Client: What is the target, and where does the binder sit?

Consultant: It is an SDR family NAD(P)-dependent oxidoreductase from Colwelliaceae. The site is mostly loops and helices, with aromatic side chains among many lysines and arginines.

Client: The target sequence is: MSVSIIGCGWLGQVLAQCLLASGSKVIASYQSPQSHEKLNELNIPNCQLILPIIGDVTSYRSLDDLTVFDRELFEQDVMIIAIPPQLKKGRVDYPLKIQQLVHLAELGETKHIILLNSTAIYNGLAGNVDETTPLDLNAEKVTSLLAAEQAIKAFTKRTHILRLAGLVGPNRHPGKFLQAARIFTNASAAVNLVHQDDVVSILLQLIEHTNTDNQQSIYNVVSNTDSDRQHYYQTAAQALNLPQPQFALEAEVTSGKKIIGTKLREQLAYQYQHDDLLAWLSDSSAVLAKE

The starting minibinder, 84 residues long, is: MSNSDYEEQKKYFEEHMDAVLNGDSDGLKEFDKDFFELPPDPPEDMTPEEKRVRGKYILDFFLRDTQISKEEYDEYMAKLDALS

Backbone model:
Amino acid sequence: MSVSIIGCGWLGQVLAQCLLASGSKVIASYQSPQSHEKLNELNIPNCQLILPIIGDVTSYRSLDDLTVFDRELFEQDVMIIAIPPQLKKGRVDYPLKIQQLVHLAELGETKHIILLNSTAIYNGLAGNVDETTPLDLNAEKVTSLLAAEQAIKAFTKRTHILRLAGLVGPNRHPGKFLQAARIFTNASAAVNLVHQDDVVSILLQLIEHTNTDNQQSIYNVVSNTDSDRQHYYQTAAQALNLPQPQFALEAEVTSGKKIIGTKLREQLAYQYQHDDLLAWLSDSSAVLAKE
Amino acid sequence: MSNSDYEEQKKYFEEHMDAVLNGDSDGLKEFDKDFFELPPDPPEDMTPEEKRVRGKYILDFFLRDTQISKEEYDEYMAKLDALS
Repeated sequence: MSVSIIGCGWLGQVLAQCLLASGSKVIASYQSPQSHEKLNELNIPNCQLILPIIGDVTSYRSLDDLTVFDRELFEQDVMIIAIPPQLKKGRVDYPLKIQQLVHLAELGETKHIILLNSTAIYNGLAGNVDETTPLDLNAEKVTSLLAAEQAIKAFTKRTHILRLAGLVGPNRHPGKFLQAARIFTNASAAVNLVHQDDVVSILLQLIEHTNTDNQQSIYNVVSNTDSDRQHYYQTAAQALNLPQPQFALEAEVTSGKKIIGTKLREQLAYQYQHDDLLAWLSDSSAVLAKE
Repeated sequence: MSNSDYEEQKKYFEEHMDAVLNGDSDGLKEFDKDFFELPPDPPEDMTPEEKRVRGKYILDFFLRDTQISKEEYDEYMAKLDALS
């Protein structure tokens, strides 16, 4: 099994290490000097890729037309796309980056593309939200995230689009975040979260089944954590033995959206390792003793 | 080789940290949507300590994701520590 990881940051590094340990071939892309150094320290094979690629990539007829970057990134069995959308300031090049990657993957005869996208595609919605819920095309960032998914859907072979909920892990413990003598707001907003270990495990399972012909699927990737913002942050502070943040009484209770991840659980028969992130907040792996 | 996307990512990081240092709560809501599914809303009139807490969380994220250097991390930590 051979895998390319486009945009190999925190999550991609863990995935690459797991794949290499299992005997898979891996090549990761980097843009920053810091990422290059980190990938080399981790012994992850890597090459530079600057996105968007300058030029009319859709006019390329073979990978011989790609002269600046290593074509090997596009000749692997599976391509994992983990680049950030960077939608600040009305940037619109995220869908263009995805379109270029899909075109090059076609030329390199990639068999399977997995896009790591975001549940921010559900901005503007309220109540229970699943993969069939109509999107609010007027809400911020939705059209760019949807356009990226549409570019993935143009790929002629197997695709998965993973709409990741808020990503957590050992170095993202929220217990220190609301530490102030202040009354905080939005107590009733539902949390929608997923642990890094589960995202990696889901990706490993999907990569293992690359030979399934022409399947194209979209999955919400979210734990079954049942909490509002007040309870989550108070529990997180308590786990670190810190004062619990105080929240304002709300004149109007709004729980916002709750993202439903049932489709992935049923179709992949996946059992989450960290399916209750309130419990995770007290776990020794979440609470790192540091000096 | 030119790395304009890297320079844009670096500019984006600098703007995020400037919003923290200046206590721009509306700007922070925008940036936090990029990084968190459910970020806590930043309070209006952030105290220096609130700025330090928020800024360190963001700096730790960017360093871990290899988007900034240790030198950049230390520079902004010093700016946060200097807040009165």

Consultant: All structures and binding effects here are computed, not measured. Each mutant is built on the running best and compared with it.

Client: Does the binder's Gln9→Lys mutant retain, exceed or fall short of the starting design's binding?

Consultant: It is predicted to fall far short. Gln9, in helix 1, only grazes the target's Gln31 and Gln86, yet with lysine the binder has no reliable placement. Added positive charge may suit this basic site poorly. The swap is dropped.

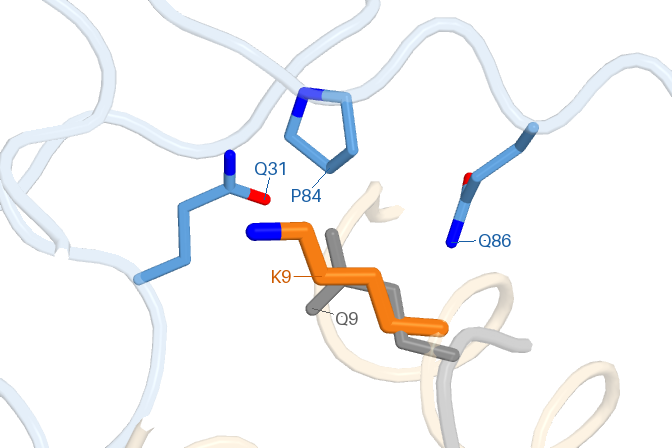
Gln9→Lys, with the old side chain gray, the new one orange and target Gln31, Pro84 and Gln86 blue. Dashes in these pictures mark polar contacts in a single prediction; some don't hold up in repeat predictions, and the text doesn't count them.

Client: After Asp41→Arg, does the binder bind more or less avidly?

Consultant: Less avidly, by prediction, so the starting design stays. Neither side chain at this loop position keeps a steady hold on the target, so direct contacts don't explain the loss.

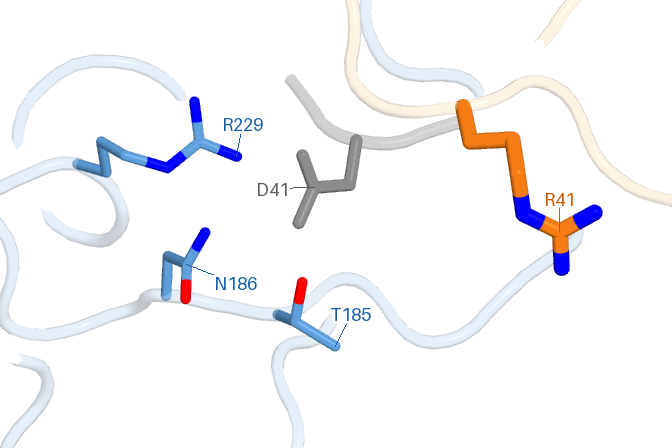
Asp41→Arg, with target Thr185, Asn186 and Arg229.

Client: Is Ile68→Lys likely to hurt the interaction?

Consultant: Yes, it is expected to hurt badly, and it is discarded. Ile68, in a loop, merely brushes the target's Gln34, and the mutant has no dependable docking arrangement. So light a contact explains little, though charge could matter again.

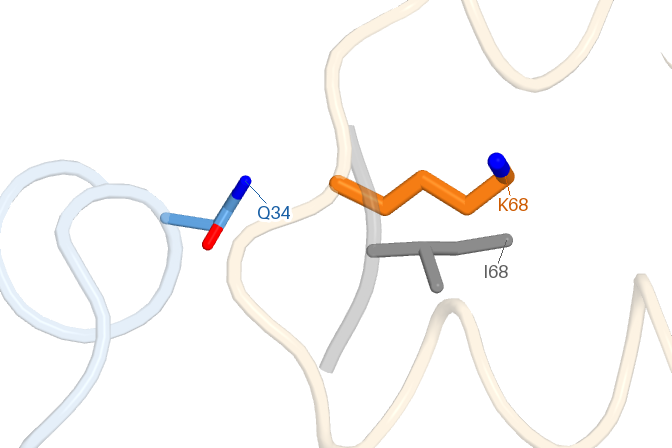
Ile68→Lys laid onto the earlier design's pose, with target Gln34.

Client: Which way do Asp45→Gln and Tyr57→Thr together shift affinity?

Consultant: Steeply downward, the prediction says. The backbone of loop residue Asp45 hydrogen-bonds to target Arg182, while Tyr57, in helix 3, bonds to the target's Arg172 backbone and rests against its Phe177. The mutant cannot be placed with confidence. Threonine probably lacks tyrosine's reach, but either swap could be responsible, and neither is kept.

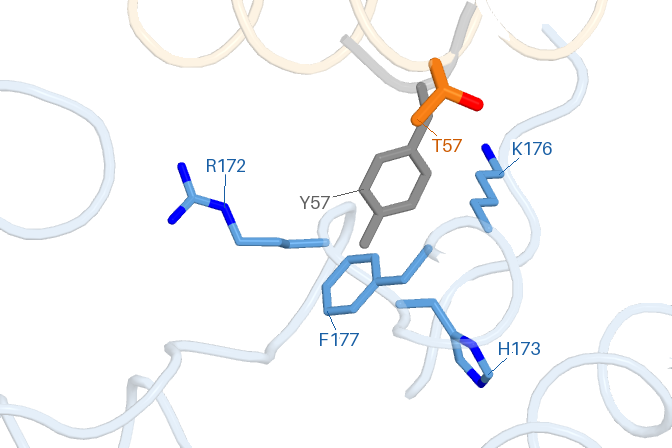
Tyr57→Thr, with target Arg172, His173, Lys176 and Phe177.

Client: Do Glu37→Pro and Arg64→Glu reduce affinity?

Consultant: No, predicted affinity increases, and this becomes the running best. In helix 3, Arg64 holds a positive charge beside target Arg172. Glutamate makes a salt bridge there instead and hydrogen-bonds to target Trp10 and Asn171. In the loop, Glu37 skims the surface, whereas proline nestles against target Gly166 and Leu193.

The binder also shifts, bringing its Phe36 onto target Phe177 and its Leu38 onto target Leu193 while giving up some packing elsewhere. Relieving repulsion plausibly helps, but the swaps' effects can't be separated.

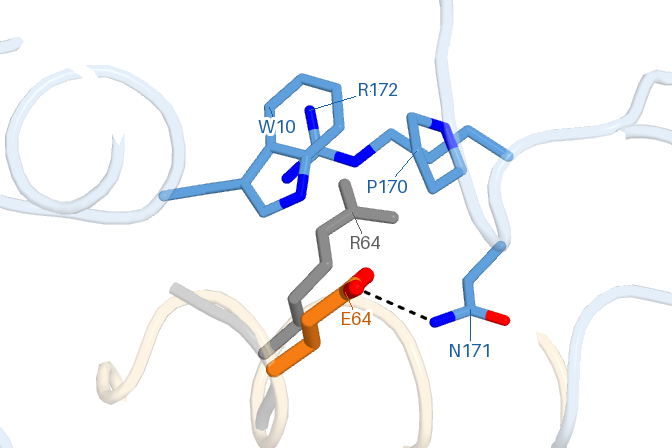
Arg64→Glu, with target Trp10, Pro170, Asn171 and Arg172.

Client: What do Tyr6→Leu and Thr66→Arg mean for target engagement?

Consultant: Much weaker engagement is predicted, so both are dropped. Tyr6, in helix 1, lies against target Ser32 and Pro33 and hydrogen-bonds to Gln34. Loop residue Thr66 fits against target Gln34, Ser35 and Lys38, with backbone bonds to that segment. No trustworthy complex emerges for the mutant. Leucine lacks the hydroxyl, and arginine may repel that lysine.

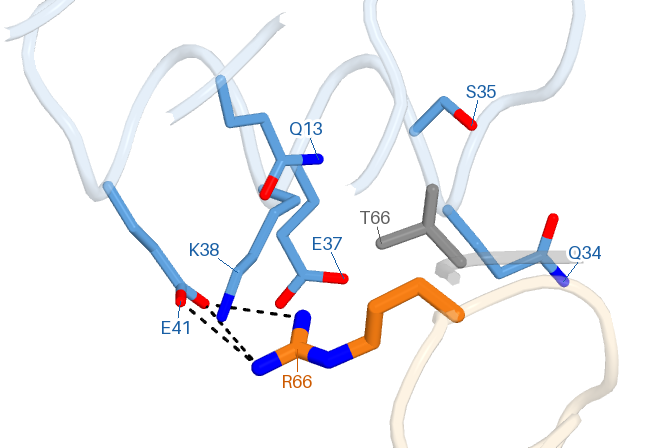
Thr66→Arg, with target residues including Gln34, Ser35 and Lys38.

Client: Does Pro39→Ile retain, exceed or fall short of the running best's binding?

Consultant: It exceeds it in the prediction and is carried forward. This loop position trades a backbone hydrogen bond to target Arg229 for packing against target Phe177, suggesting that covering the ring is worthwhile. Elsewhere, binder Glu50 gains packing against target Ala180 and Arg182, while binder Phe36 leaves the ring.

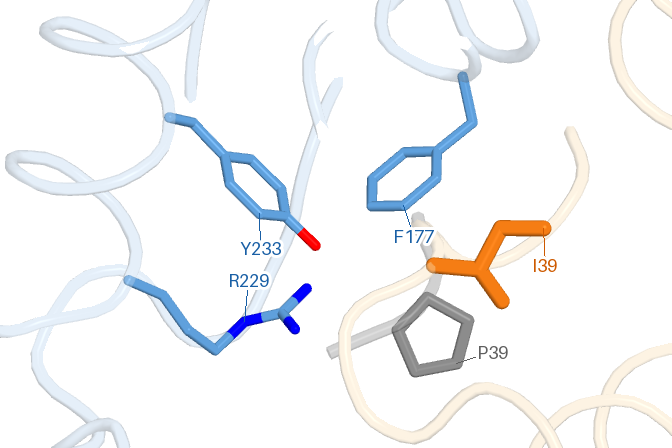
Pro39→Ile, with target Phe177, Arg229 and Tyr233.

Client: After Asp65→Gly and Ser69→Ala, is binding more or less avid?

Consultant: Far less avid, as modelled, and neither stays. Asp65, in helix 3, hydrogen-bonds to the backbone of target Trp10, whereas glycine makes no lasting contact and may loosen the helix. Alanine in the following loop sits more snugly against target Gln34 than serine does, apparently without compensating.

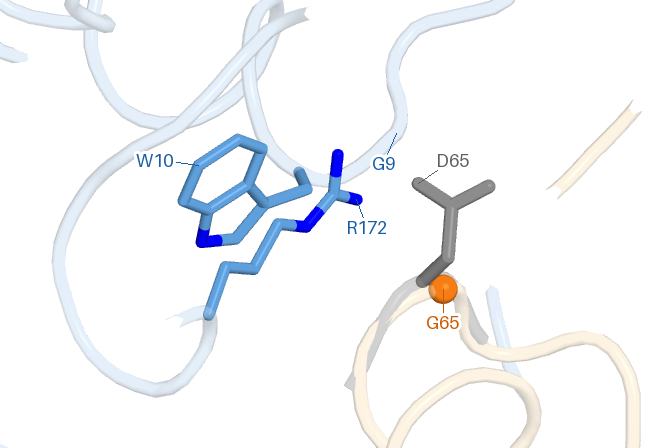
Asp65→Gly, with target Gly9, Trp10 and Arg172.

Client: Are Ile39→Phe and Phe61→Tyr likely to hurt the interaction?

Consultant: No, they are expected to help, and both join the running best. Position 39 still meets target Phe177, and position 61, in helix 3, still meets target Arg172, while binder Arg54 loses touch with target Ala180. Ring-to-ring packing or a more polar ring beside arginine might help, but the contacts don't settle why.

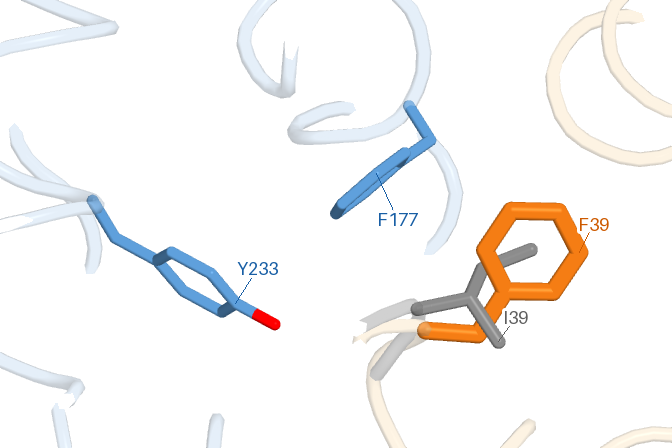
Ile39→Phe, with target Phe177 and Tyr233.

Client: In which direction do Glu50→Asp and Glu64→Asp move affinity?

Consultant: Downward; computed affinity drops sharply, so the glutamates stay. Both swaps shorten helix 3 side chains without changing charge. Asp50 keeps the salt bridge to target Arg182 but loses packing there and against Ala180. Asp64 hardly reaches target Trp10 and Asn171, and the hydrogen bond to the latter goes. Length seems to matter at one or both positions.

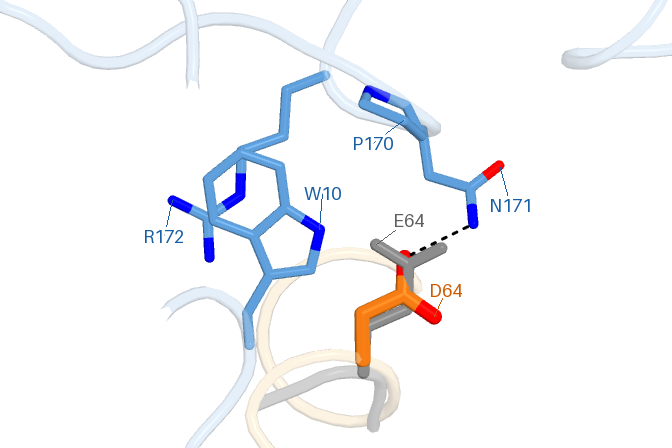
Glu64→Asp, with target Trp10, Pro170, Asn171 and Arg172.

Client: Do Leu38→Gly and Phe39→Leu lower affinity?

Consultant: Yes, predicted affinity decreases, and the pair is set aside. Leu38 presses against target Leu193 and bonds through its backbone to target Tyr233; glycine only grazes them. Leu39 takes over that bond and touches target Pro174 as well as Phe177. Lost bulk or a floppier loop may outweigh those gains.

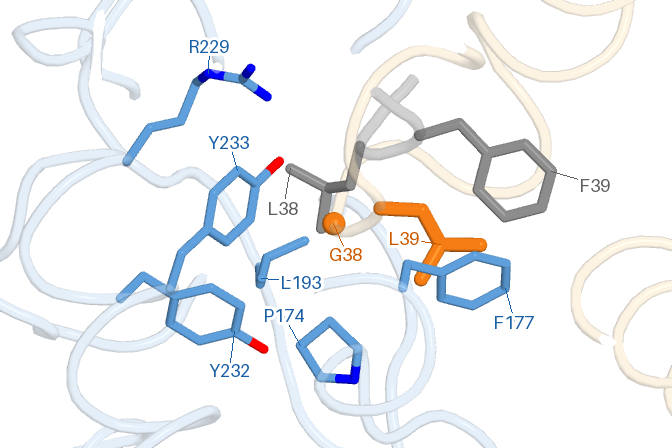
Leu38→Gly and Phe39→Leu, with target residues including Pro174, Phe177, Leu193 and Tyr233.

Client: What is the consequence of Asp34→Pro and Tyr57→Ala for engagement?

Consultant: Engagement is expected to be far weaker, so the running best stands. Proline removes Asp34's salt bridge to target Lys141 and may distort helix 2. Alanine still touches target Phe177 but loses tyrosine's contact with Lys176. The binder shifts, and its Pro40 and Pro43 come off target Ala181.

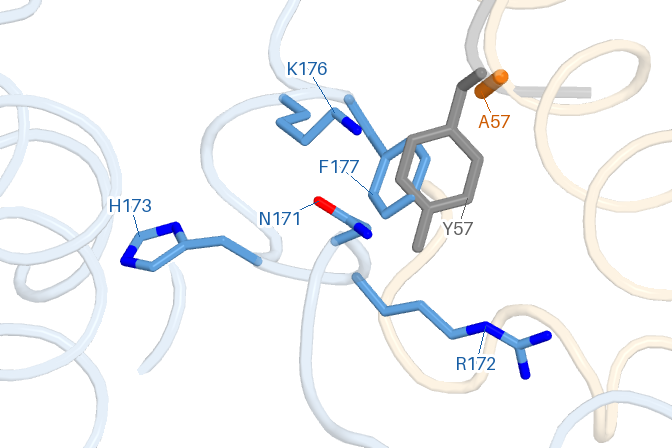
Tyr57→Ala, with target residues including Arg172, Lys176 and Phe177.

Client: Does the mutant with Asp34→Leu and Glu50→Lys match, exceed or fall short of the running best?

Consultant: Its predicted binding falls far short, and it is dropped. The original acids pair with target Lys141 and Arg182, respectively, and the mutant finds no convincing position. Leucine cannot form a salt bridge, and lysine probably repels the arginine.

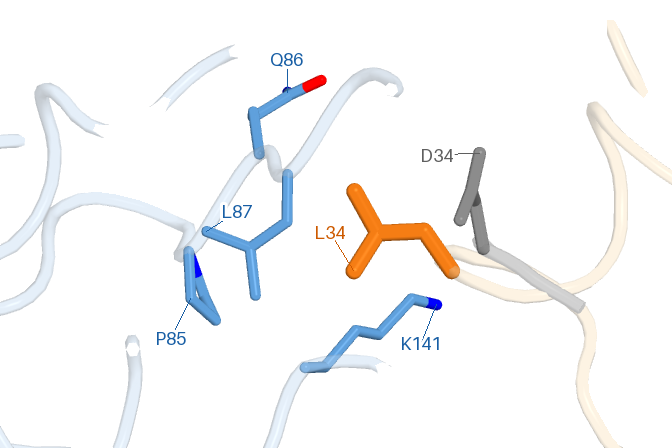
Asp34→Leu, with target Pro85, Gln86, Leu87 and Lys141.

Client: With Glu30→Met and Phe39→Trp, does it bind more or less avidly?

Consultant: Much less avidly, by prediction, so neither is adopted. Methionine removes a helix 2 negative charge near target Glu140 but makes no stable contact. Tryptophan still meets target Phe177, yet binder Pro40 and Pro43 lose target Ala181, and binder Val53 loses target Gln179. The larger ring may displace the loop, though its role isn't isolated.

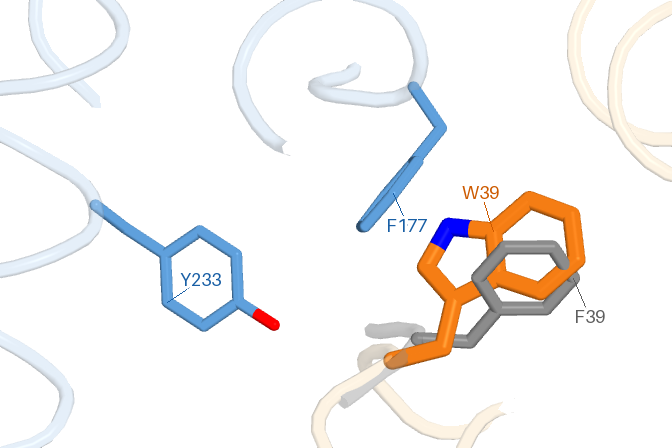
Phe39→Trp, with target Phe177 and Tyr233.

Client: Which way does affinity go with Phe31→Leu and Glu50→Arg?

Consultant: Downward, by a large predicted margin, and both are discarded. Phe31, in helix 2, has no persistent target contact in the running best, whereas Glu50 pairs with target Arg182. The mutant's placement is uncertain. Arginine facing arginine is a plausible cause, though leucine could also disturb the binder's fold.

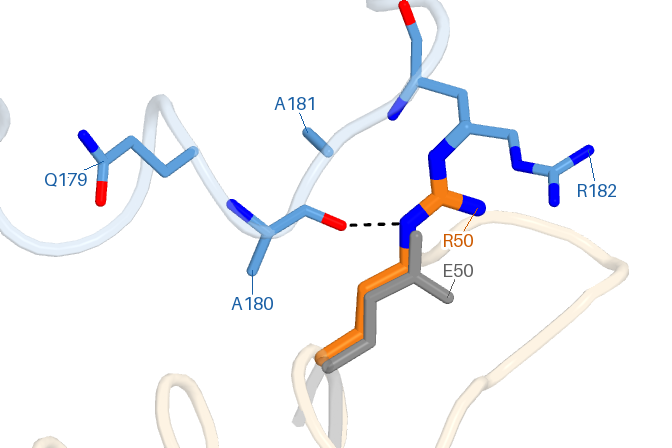
Glu50→Arg, with target Gln179, Ala180, Ala181 and Arg182.

Client: Which design comes out best overall?

Consultant: The one carrying Glu37→Pro, Pro39→Phe, Phe61→Tyr and Arg64→Glu. It is predicted to bind far better than the start, with a confidently modelled interface.

Its sequence is: MSNSDYEEQKKYFEEHMDAVLNGDSDGLKEFDKDFFPLFPDPPEDMTPEEKRVRGKYILDYFLEDTQISKEEYDEYMAKLDALS

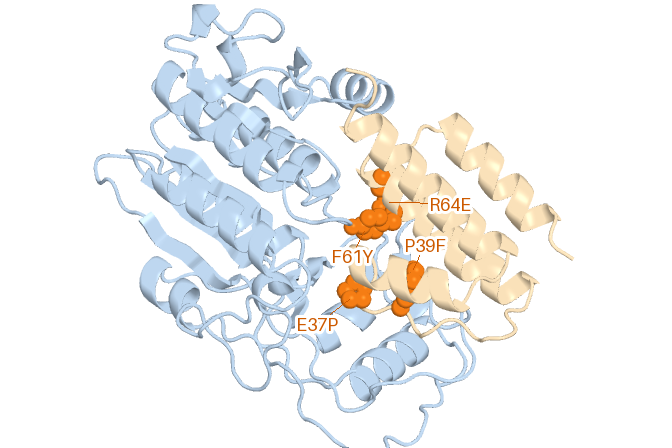
The whole final complex, with the target pale blue, the binder pale orange and side chains that differ from the start as orange spheres.

Client: What does this target want from a binder?

Consultant: The predictions favor acids facing its basic and polar groups: binder Asp34 at target Lys141, Glu50 at target Arg182, Glu64 at target Trp10 and Asn171, and Asp65 at that tryptophan's backbone. At 50 and 64, a pair of glutamates fares better than the shorter aspartates.

They also favor hydrophobic cover for target Phe177, from binder Phe39, Pro40, Val53 and Tyr57, with Leu38 against target Leu193 and Tyr61 against target Arg172. Binder Tyr6 and Thr66 add packing and hydrogen bonds around target Gln34. Much of this rests on paired swaps, and only Pro39→Ile shows a gain on its own.

They disfavor trimming the side chains at 38, 57 and 65, and possibly enlarging 39 to tryptophan. Most consistently, they disfavor added positive charge: every mutant that introduces lysine or arginine is predicted to bind worse.